Interviewer: The target is the Os11g0173750 protein from Poaceae.

Target sequence: MQSVECAGGGQISTAADVYSFGVVLLEIFIRRRPTDDMFKDGLSIAKFTEMNIPDKMLQIVDPQLVQELSLCKEDSVINDENGAQCVLSVLNIGLCCTDSAPSKRISMQEAADKLHTIRDSYLRGY

Starting nanobody, numbered sequentially like the target: QVQLVESGGGLVQPGRSLRLSCAASGYTSRILLMAWYRQAPGKQRELVASIFPLGLTLYADSVKGRFTISRDNGKNTVYLQMNSLKPEDTAVYYCNVDFRDYWGQGTQVTVSS

Computed backbone of the complex, before any changes:
């Protein structure tokens, strides 16, 4: 139904569009609800993510995603270091999209290109 | 043309240190991830350490606490400080950028009595 080519090279995106995309990326991966008390104190999902990676990545990532990607072989122990590298890279893209300074945000095209490269690497296994 | 040039390997005794470096050139976009991998004879290439532009790092369990990855974003250069080296660290070490399936010649590290 929806084309996978929505982020074509000729598409022009605003800094606000990139920011919103970054927030969505982080929300997809992070196990926290919008009503979580921590966010009511002005803490953004971007800041929360930055404060907790890499050391606490397995604790903040959606547990279902951790399971489906086989990231953890036991509580808090990484099973697939290549997969962990990929997840951490996606989180980093989200952070680069959500910089408080709009001029420092990466472009939507750059974000999409890097996400494709991460997926390709994950499928290769290295 | 993209190029990765690793250096700093050598033959050292167990317990000694080495510092590897890798210069990346020919890239036209911002490098997000820089990483070190290693491959011992007859084994698959394995991830050793990764570093991101904000200074966040990821290490393989076998090297955690002994190896330190760092980068110079201005020079597109990544480093690996390897302390307390063990015979099990013997391998050809390769750098990689942004998950690309492109590799340099690597640099040999041999830890032996």
């Amino acid at each position: 139904m929806q084309s996978v080519e929505c982020a074509g090279g000729g598409q022009i995106s605003t800094a606000a569009d990139v920011y919103s995309f970054g927030v969505v990326l982080l929300e997809i991966f992070i196990r926290r609800r919008p009503t979580d008390d921590m966010f009511k104190d002005g803490l953004s999902i971007a800041k929360f993510t930055e404060m907790n990676i890499p050391d606490k990545m397995l604790q903040i990532v959606d547990p279902q995603l951790v399971q489906e990607l086989s990231l953890c072989k036991e509580d808090s122990v990484i099973n697939d270091e290549n997969g962990a590298q990929c997840v951490l890279s996606v989180l980093n893209i989200g952070l680069c999209c959500t910089d408080s300074a709009p001029s420092k945000r990466i472009s939507m095209q750059e974000a999409a290109d890097k996400l494709h490269t991460i997926r390709d690497s994950y499928l290769r296994g290295y | 043309q993209v190029q990765l040039v690793e250096s700093g390997g050598g033959l050292v005794q167990p317990g000694r240190s080495l510092r590897l470096s890798c210069a990346a050139s020919g890239y036209t976009s911002r490098i997000l991830l820089m990483a070190w991998y290693r491959q011992a004879p007859g084994k698959q290439r394995e991830l050793v350490a990764s570093i991101f532009p904000l200074g966040l790092t990821l290490y393989a369990d076998s090297v955690k606490g002994r190896f330190t990855i760092s980068r110079d974003n201005g020079k597109n250069t990544v480093y690996l400080q390897m302390n307390s080296l063990k015979p099990e660290d013997t391998a050809v070490y390769y750098c990689n950028v942004d998950f690309r399936d492109y590799w340099g010649q690597g640099t040999q590290v041999t830890v032996s009595s």

Designer: Every structure and outcome here is a computed prediction, not a laboratory measurement.

Interviewer: The first round swaps binder Ser50 to Ala, Leu58 to Trp and Asp98 to Gln. On the target, Ser50 hydrogen-bonds to Gln85, Leu58 rests against Gln85 and Leu88, and Asp98 salt-bridges Lys114. What happens?

Designer: The variant is far inferior by the score, with no reliable placement on the target. Lost polar bonds or tryptophan's bulk could be responsible.

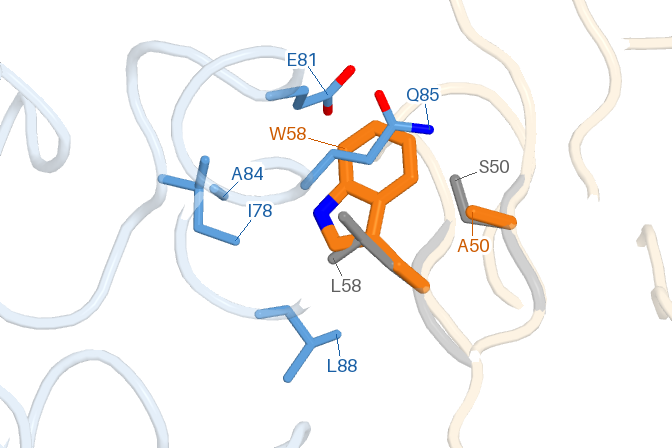
Binder Leu58 to Trp and Ser50 to Ala on the earlier pose near target Glu81, Gln85 and Leu88, with old side chains gray, new ones orange and target residues blue. The close-ups each come from a single predicted structure, whose polar contacts are dashed; the description keeps to bonds found in a majority of the models.

Interviewer: Next, from the start again, come Ser29 to Glu in CDR1 and Arg100 to Tyr in CDR3. The old residues only graze target Lys114 and Arg124, respectively.

Designer: The modelled interface improves, and both swaps stay. Glu29 salt-bridges target Lys114 and lies against Glu110, though near the like-charged Asp113. Tyr100 meets target Thr117. Turning marginal contacts into fuller ones probably helps.

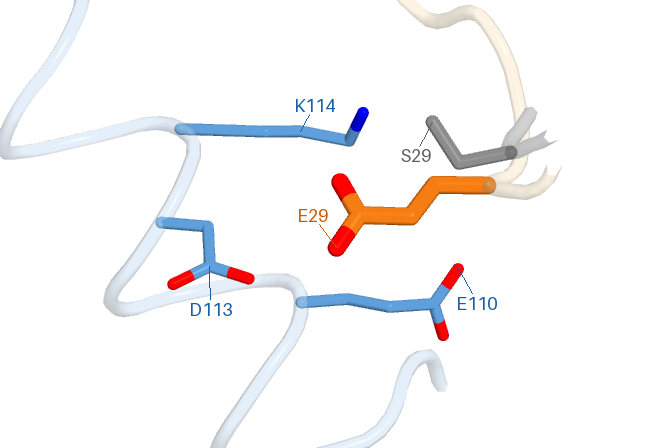
Binder Ser29 to Glu beside target Glu110, Asp113 and Lys114.

Interviewer: What about Leu54 to Asn and Leu56 to Ile in CDR2? Leu54 brushes target Glu50, and Leu56 sits against target Ile53 and Pro54.

Designer: This pair is superior by the score and joins the best design so far. Ile56 keeps both contacts and adds target Leu88, while Asn54 just reaches target Asn92. Wider hydrophobic contact may contribute, but neither swap is isolated.

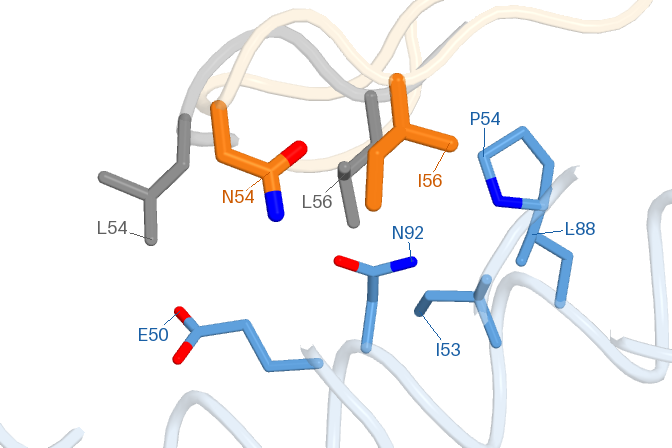
Binder Leu56 to Ile and Leu54 to Asn near target Ile53, Pro54, Leu88 and Asn92.

Interviewer: Now Arg30 to Ile and Phe99 to Tyr. Arg30 touches target Ile106 and hydrogen-bonds to Lys104's backbone, while its own backbone bonds to Glu110 and Lys114. Phe99 nestles among target Gln85, Cys86, Ser89, Thr117, Ile118 and Ser121.

Designer: The modelled interface deteriorates. Tyr99 adds hydrogen bonds to target Gln85, Cys86 and Ser89, but Ile30 retains only the backbone bond to Lys114. Arginine's long, polar reach may be what is missing.

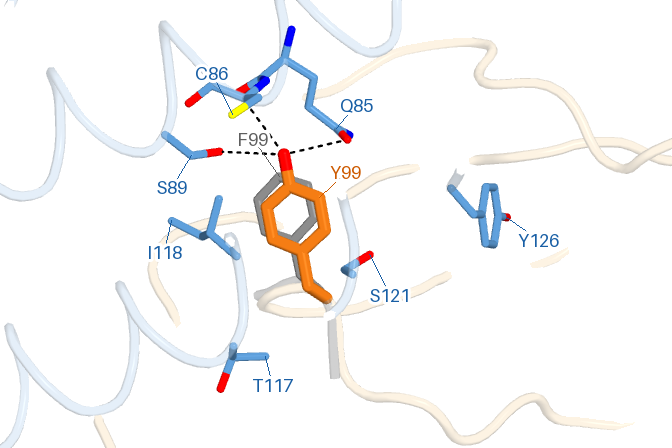
Binder Phe99 to Tyr among target Gln85, Cys86, Ser89 and Ile118.

Interviewer: Suppose Arg30 to Ile comes instead with Tyr100 to Ser, where the tyrosine lightly touches target Thr117?

Designer: That is also inferior by the score. Ile30 sheds the same contacts, Ser100 has no stable partner, and binder Glu29 loses its bridge to target Lys114. The shared swap casts suspicion on position 30.

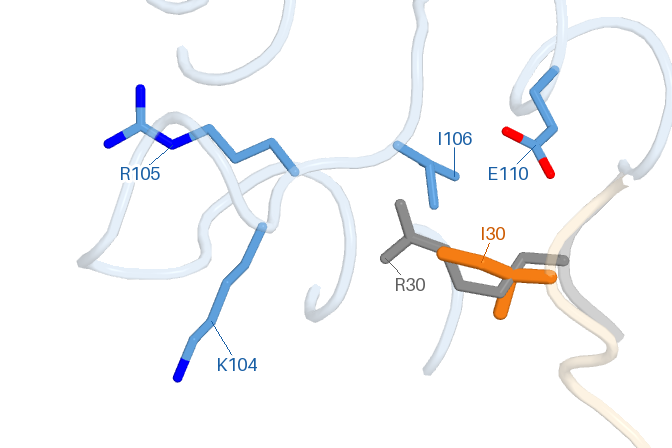
Binder Arg30 to Ile near target Lys104, Ile106 and Glu110.

Interviewer: The next round has Ile56 to Leu and Asp98 to Glu. Ile56 contacts target Ile53, Pro54 and Leu88, and Asp98 pairs with target Lys114.

Designer: The modelled interface deteriorates, although both replacements keep those partners. Binder Phe99 loses target Thr117, but the contacts offer little explanation.

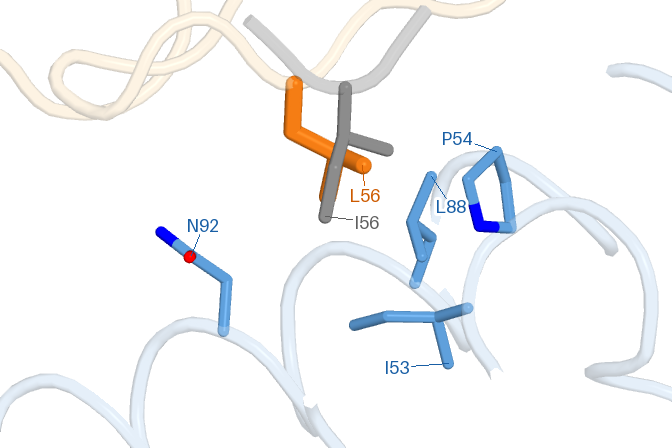
Binder Ile56 to Leu beside target Ile53, Pro54 and Leu88.

Interviewer: And Tyr59 to Asn with Asp98 to Phe? Tyr59 skims target Glu81, while Asp98 has its bridge to target Lys114.

Designer: By the score this is far inferior, and no trustworthy complex emerges. Phenylalanine cannot pair with lysine's charge as aspartate does, a plausible cause, though position 59 changes too.

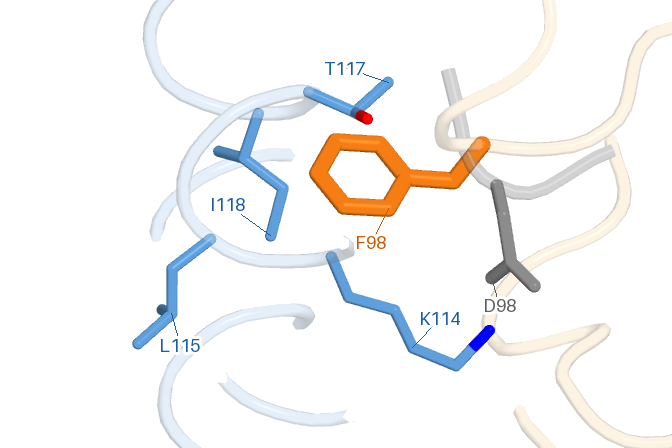
Binder Asp98 to Phe on the earlier pose near target Lys114, Thr117 and Ile118.

Interviewer: Then come Thr28 to Ser, Phe99 to Tyr and Tyr100 to Ser. Thr28 has no lasting contact, Phe99 lies between the target's Gln85 and Ile118 helices, and Tyr100 grazes target Thr117.

Designer: The score is essentially level, so the best design so far stands. Tyr99 again hydrogen-bonds to target Gln85, Cys86 and Ser89, and neither serine engages. Since the swaps at 99 and 100 are tolerated here, Arg30 to Ile probably drove those earlier declines.

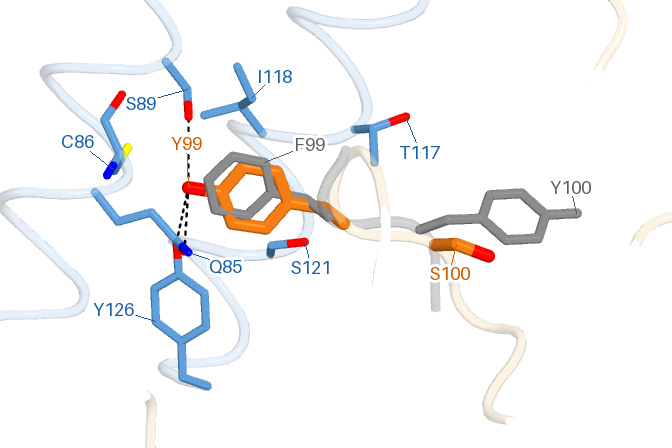
Binder Phe99 to Tyr and Tyr100 to Ser near target Gln85, Ser89 and Thr117.

Interviewer: How about Arg30 to Met, Ile56 to Leu and Tyr100 to Gly? On the target, Arg30 reaches Lys104, Ile106, Glu110 and Lys114, Ile56 meets Ile53, Pro54 and Leu88, and Tyr100 brushes Thr117.

Designer: The result is inferior by the score. Met30 keeps only its backbone bonds, Leu56 loses target Leu88, and Gly100 holds nothing steadily. Binder Glu29's salt bridge also goes. Methionine has length but no charged tip, which again suggests arginine matters.

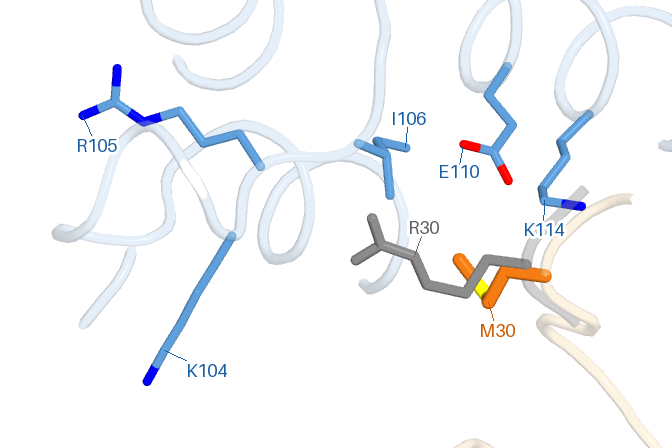
Binder Arg30 to Met near target Lys104, Ile106, Glu110 and Lys114.

Interviewer: Next are Glu29 to Tyr and Phe52 to His. Glu29 touches target Glu110 and bridges to Lys114, and Phe52 covers target Leu88, Ser89 and Asn92.

Designer: The modelled interface deteriorates sharply, leaving no dependable pose. Removing a charge pair and putting a more polar ring against target Leu88 could each hurt.

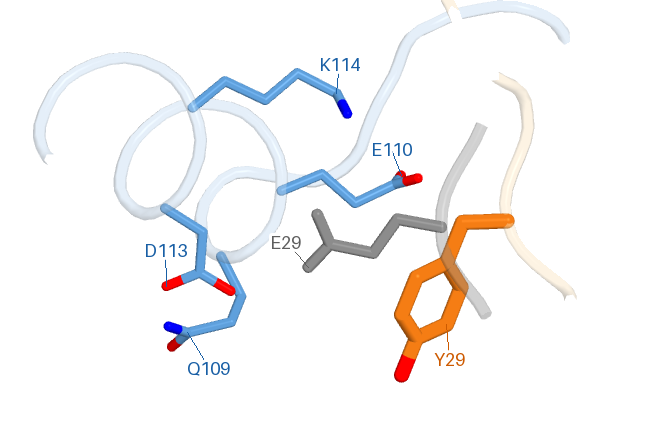
Binder Glu29 to Tyr on the earlier pose near target Glu110, Asp113 and Lys114.

Interviewer: What of Thr57 to Phe, Leu58 to Tyr and Phe99 to Leu? Thr57 hardly reaches target Pro54, Leu58 lies on target Ala84, Gln85 and Leu88, and Phe99 spans the two helices.

Designer: The modelled interface improves, and all three carry forward. Phe57 spreads across target Pro54, Ile78, Ala84, Gln85 and Leu88, while Tyr58 hydrogen-bonds to target Glu81. Leu99 touches fewer side chains, keeping target Gln85, Cys86 and Ser121, and its backbone bonds to Arg124. Covering that largely hydrophobic patch with a ring may help, though the credit cannot be separated.

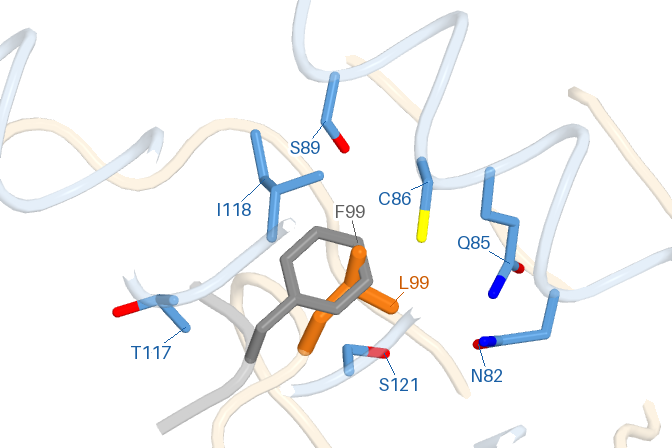
Binder Phe99 to Leu near target Gln85, Cys86 and Ser121.

Interviewer: From that design, CDR1 takes Glu29 to Asn, Leu32 to Gln and Leu33 to His. On the target, Glu29 bridges to Lys114, Leu32 contacts Asn92 and Ile93, and Leu33 meets Gln85.

Designer: This variant is far inferior by the score, and the binder shifts. His33 hydrogen-bonds to target Gln85, but Asn29 and Gln32 have no steady partners, and binder Arg30 loses its backbone bonds. The loop likely needs its charge pair, its hydrophobic contacts or both.

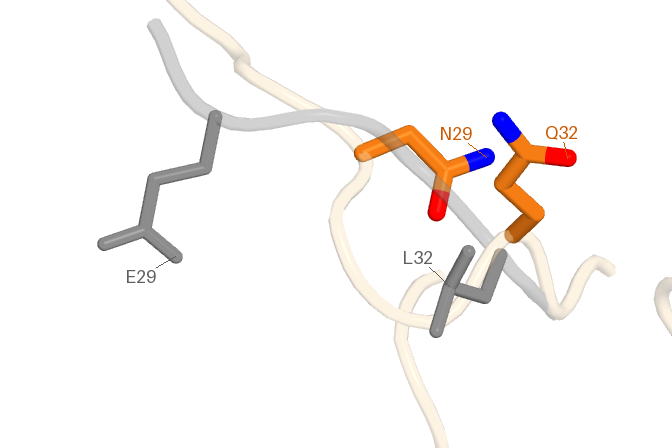
Binder Leu32 to Gln and Glu29 to Asn, with the old binder laid onto the new pose and no target residue close enough to draw.

Interviewer: And Glu29 to Asp with Leu99 to Phe? Glu29 pairs with target Lys114, and Leu99 sits against target Gln85, Cys86 and Ser121.

Designer: The modelled interface deteriorates. Phe99 regains target Ser89, Thr117 and Ile118, but Asp29 loses the salt bridge while staying near target Asp113. The shorter acid seemingly keeps the repulsion without the attraction, though the ring may share the blame.

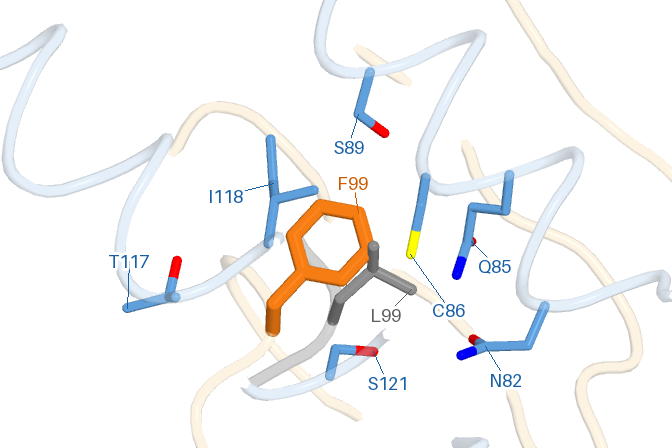
Binder Leu99 to Phe among target Gln85, Ser89, Thr117 and Ile118.

Interviewer: Another round makes Glu29 to Tyr, Gly55 to Val and Phe57 to Trp. Glu29 has its bridge to target Lys114, Gly55 grazes target Pro54, and Phe57 covers the patch around target Leu88.

Designer: It is far inferior by the score, with no credible docked arrangement. The salt bridge becomes impossible again, and extra bulk could crowd CDR2.

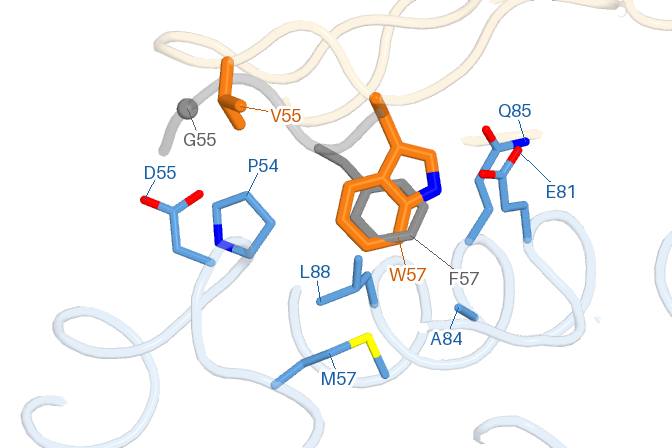
Binder Phe57 to Trp and Gly55 to Val on the earlier pose near target Pro54, Ala84 and Leu88.

Interviewer: What follows from Leu32 to Met and Leu99 to Asn? Leu32 touches target Asn92 and Ile93, and Leu99 touches target Gln85, Cys86 and Ser121.

Designer: The modelled interface deteriorates. Met32 moves to target Cys96 and Lys114. Asn99 hydrogen-bonds to target Ser121 and meets Thr117 and Ile118, but leaves Gln85 and Cys86. A small polar residue may suit this site less than leucine or a ring, although methionine could also contribute.

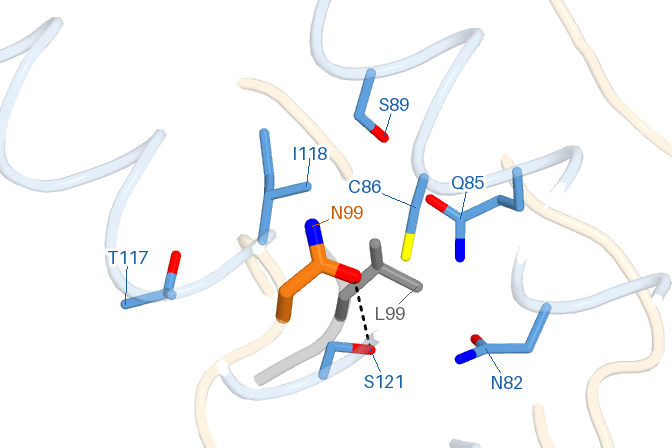
Binder Leu99 to Asn near target Cys86, Thr117, Ile118 and Ser121.

Interviewer: Now Ser50 to Gln, Ile56 to Trp and Asp98 to Tyr. Ser50 hydrogen-bonds to target Gln85, Ile56 by now only brushes target Pro54, and Asp98 bridges to target Lys114.

Designer: The modelled interface deteriorates severely, and the binder's placement is uncertain. All three replacements are bulkier, and every variant lacking an acid at 98 fares this badly, though always with other swaps alongside.

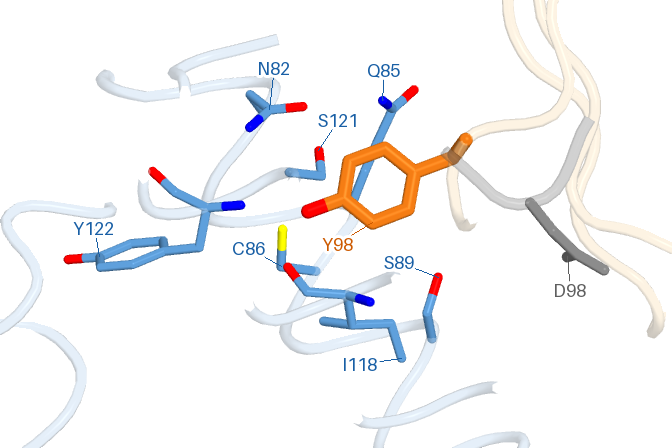
Binder Asp98 to Tyr on the earlier pose near target Gln85, Cys86, Ile118 and Tyr122.

Interviewer: Which design comes out best overall?

Designer: The one from round eleven, carrying Glu29, Asn54, Ile56, Phe57, Tyr58, Leu99 and Tyr100. It is far superior to the start by the score, and its interface is predicted with confidence.

Its sequence is: QVQLVESGGGLVQPGRSLRLSCAASGYTERILLMAWYRQAPGKQRELVASIFPNGIFYYADSVKGRFTISRDNGKNTVYLQMNSLKPEDTAVYYCNVDLYDYWGQGTQVTVSS

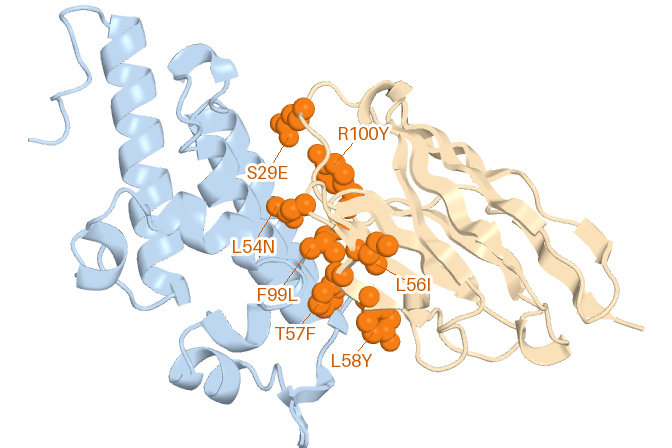
The whole final complex, with the target pale blue, the binder pale orange and side chains that differ from the start as orange spheres.

Interviewer: What does this target want from a binder?

Designer: The predictions favor two acids at target Lys114, binder Glu29 and Asp98, with Arg30 reaching the backbone of target Lys104. They favor hydrophobic side chains at binder 32, 52 and 57 over target Ile93, Leu88 and Pro54, and leucine or an aromatic ring at 99 beside target Cys86.

Polar contacts complete the modelled interface. Binder Tyr37 and Ser50 bond to target Gln85, Asn54 to target Asn92, Tyr58 to target Glu81 and Asp101 to target Arg124.

The predictions argue against neutralizing either acid at Lys114, shortening Glu29, or replacing Arg30 with a hydrophobic residue. Tryptophan in CDR2 and polar replacements for Leu32 or Phe52 also look unfavorable. Because swaps always come in groups, each single-position preference remains an inference.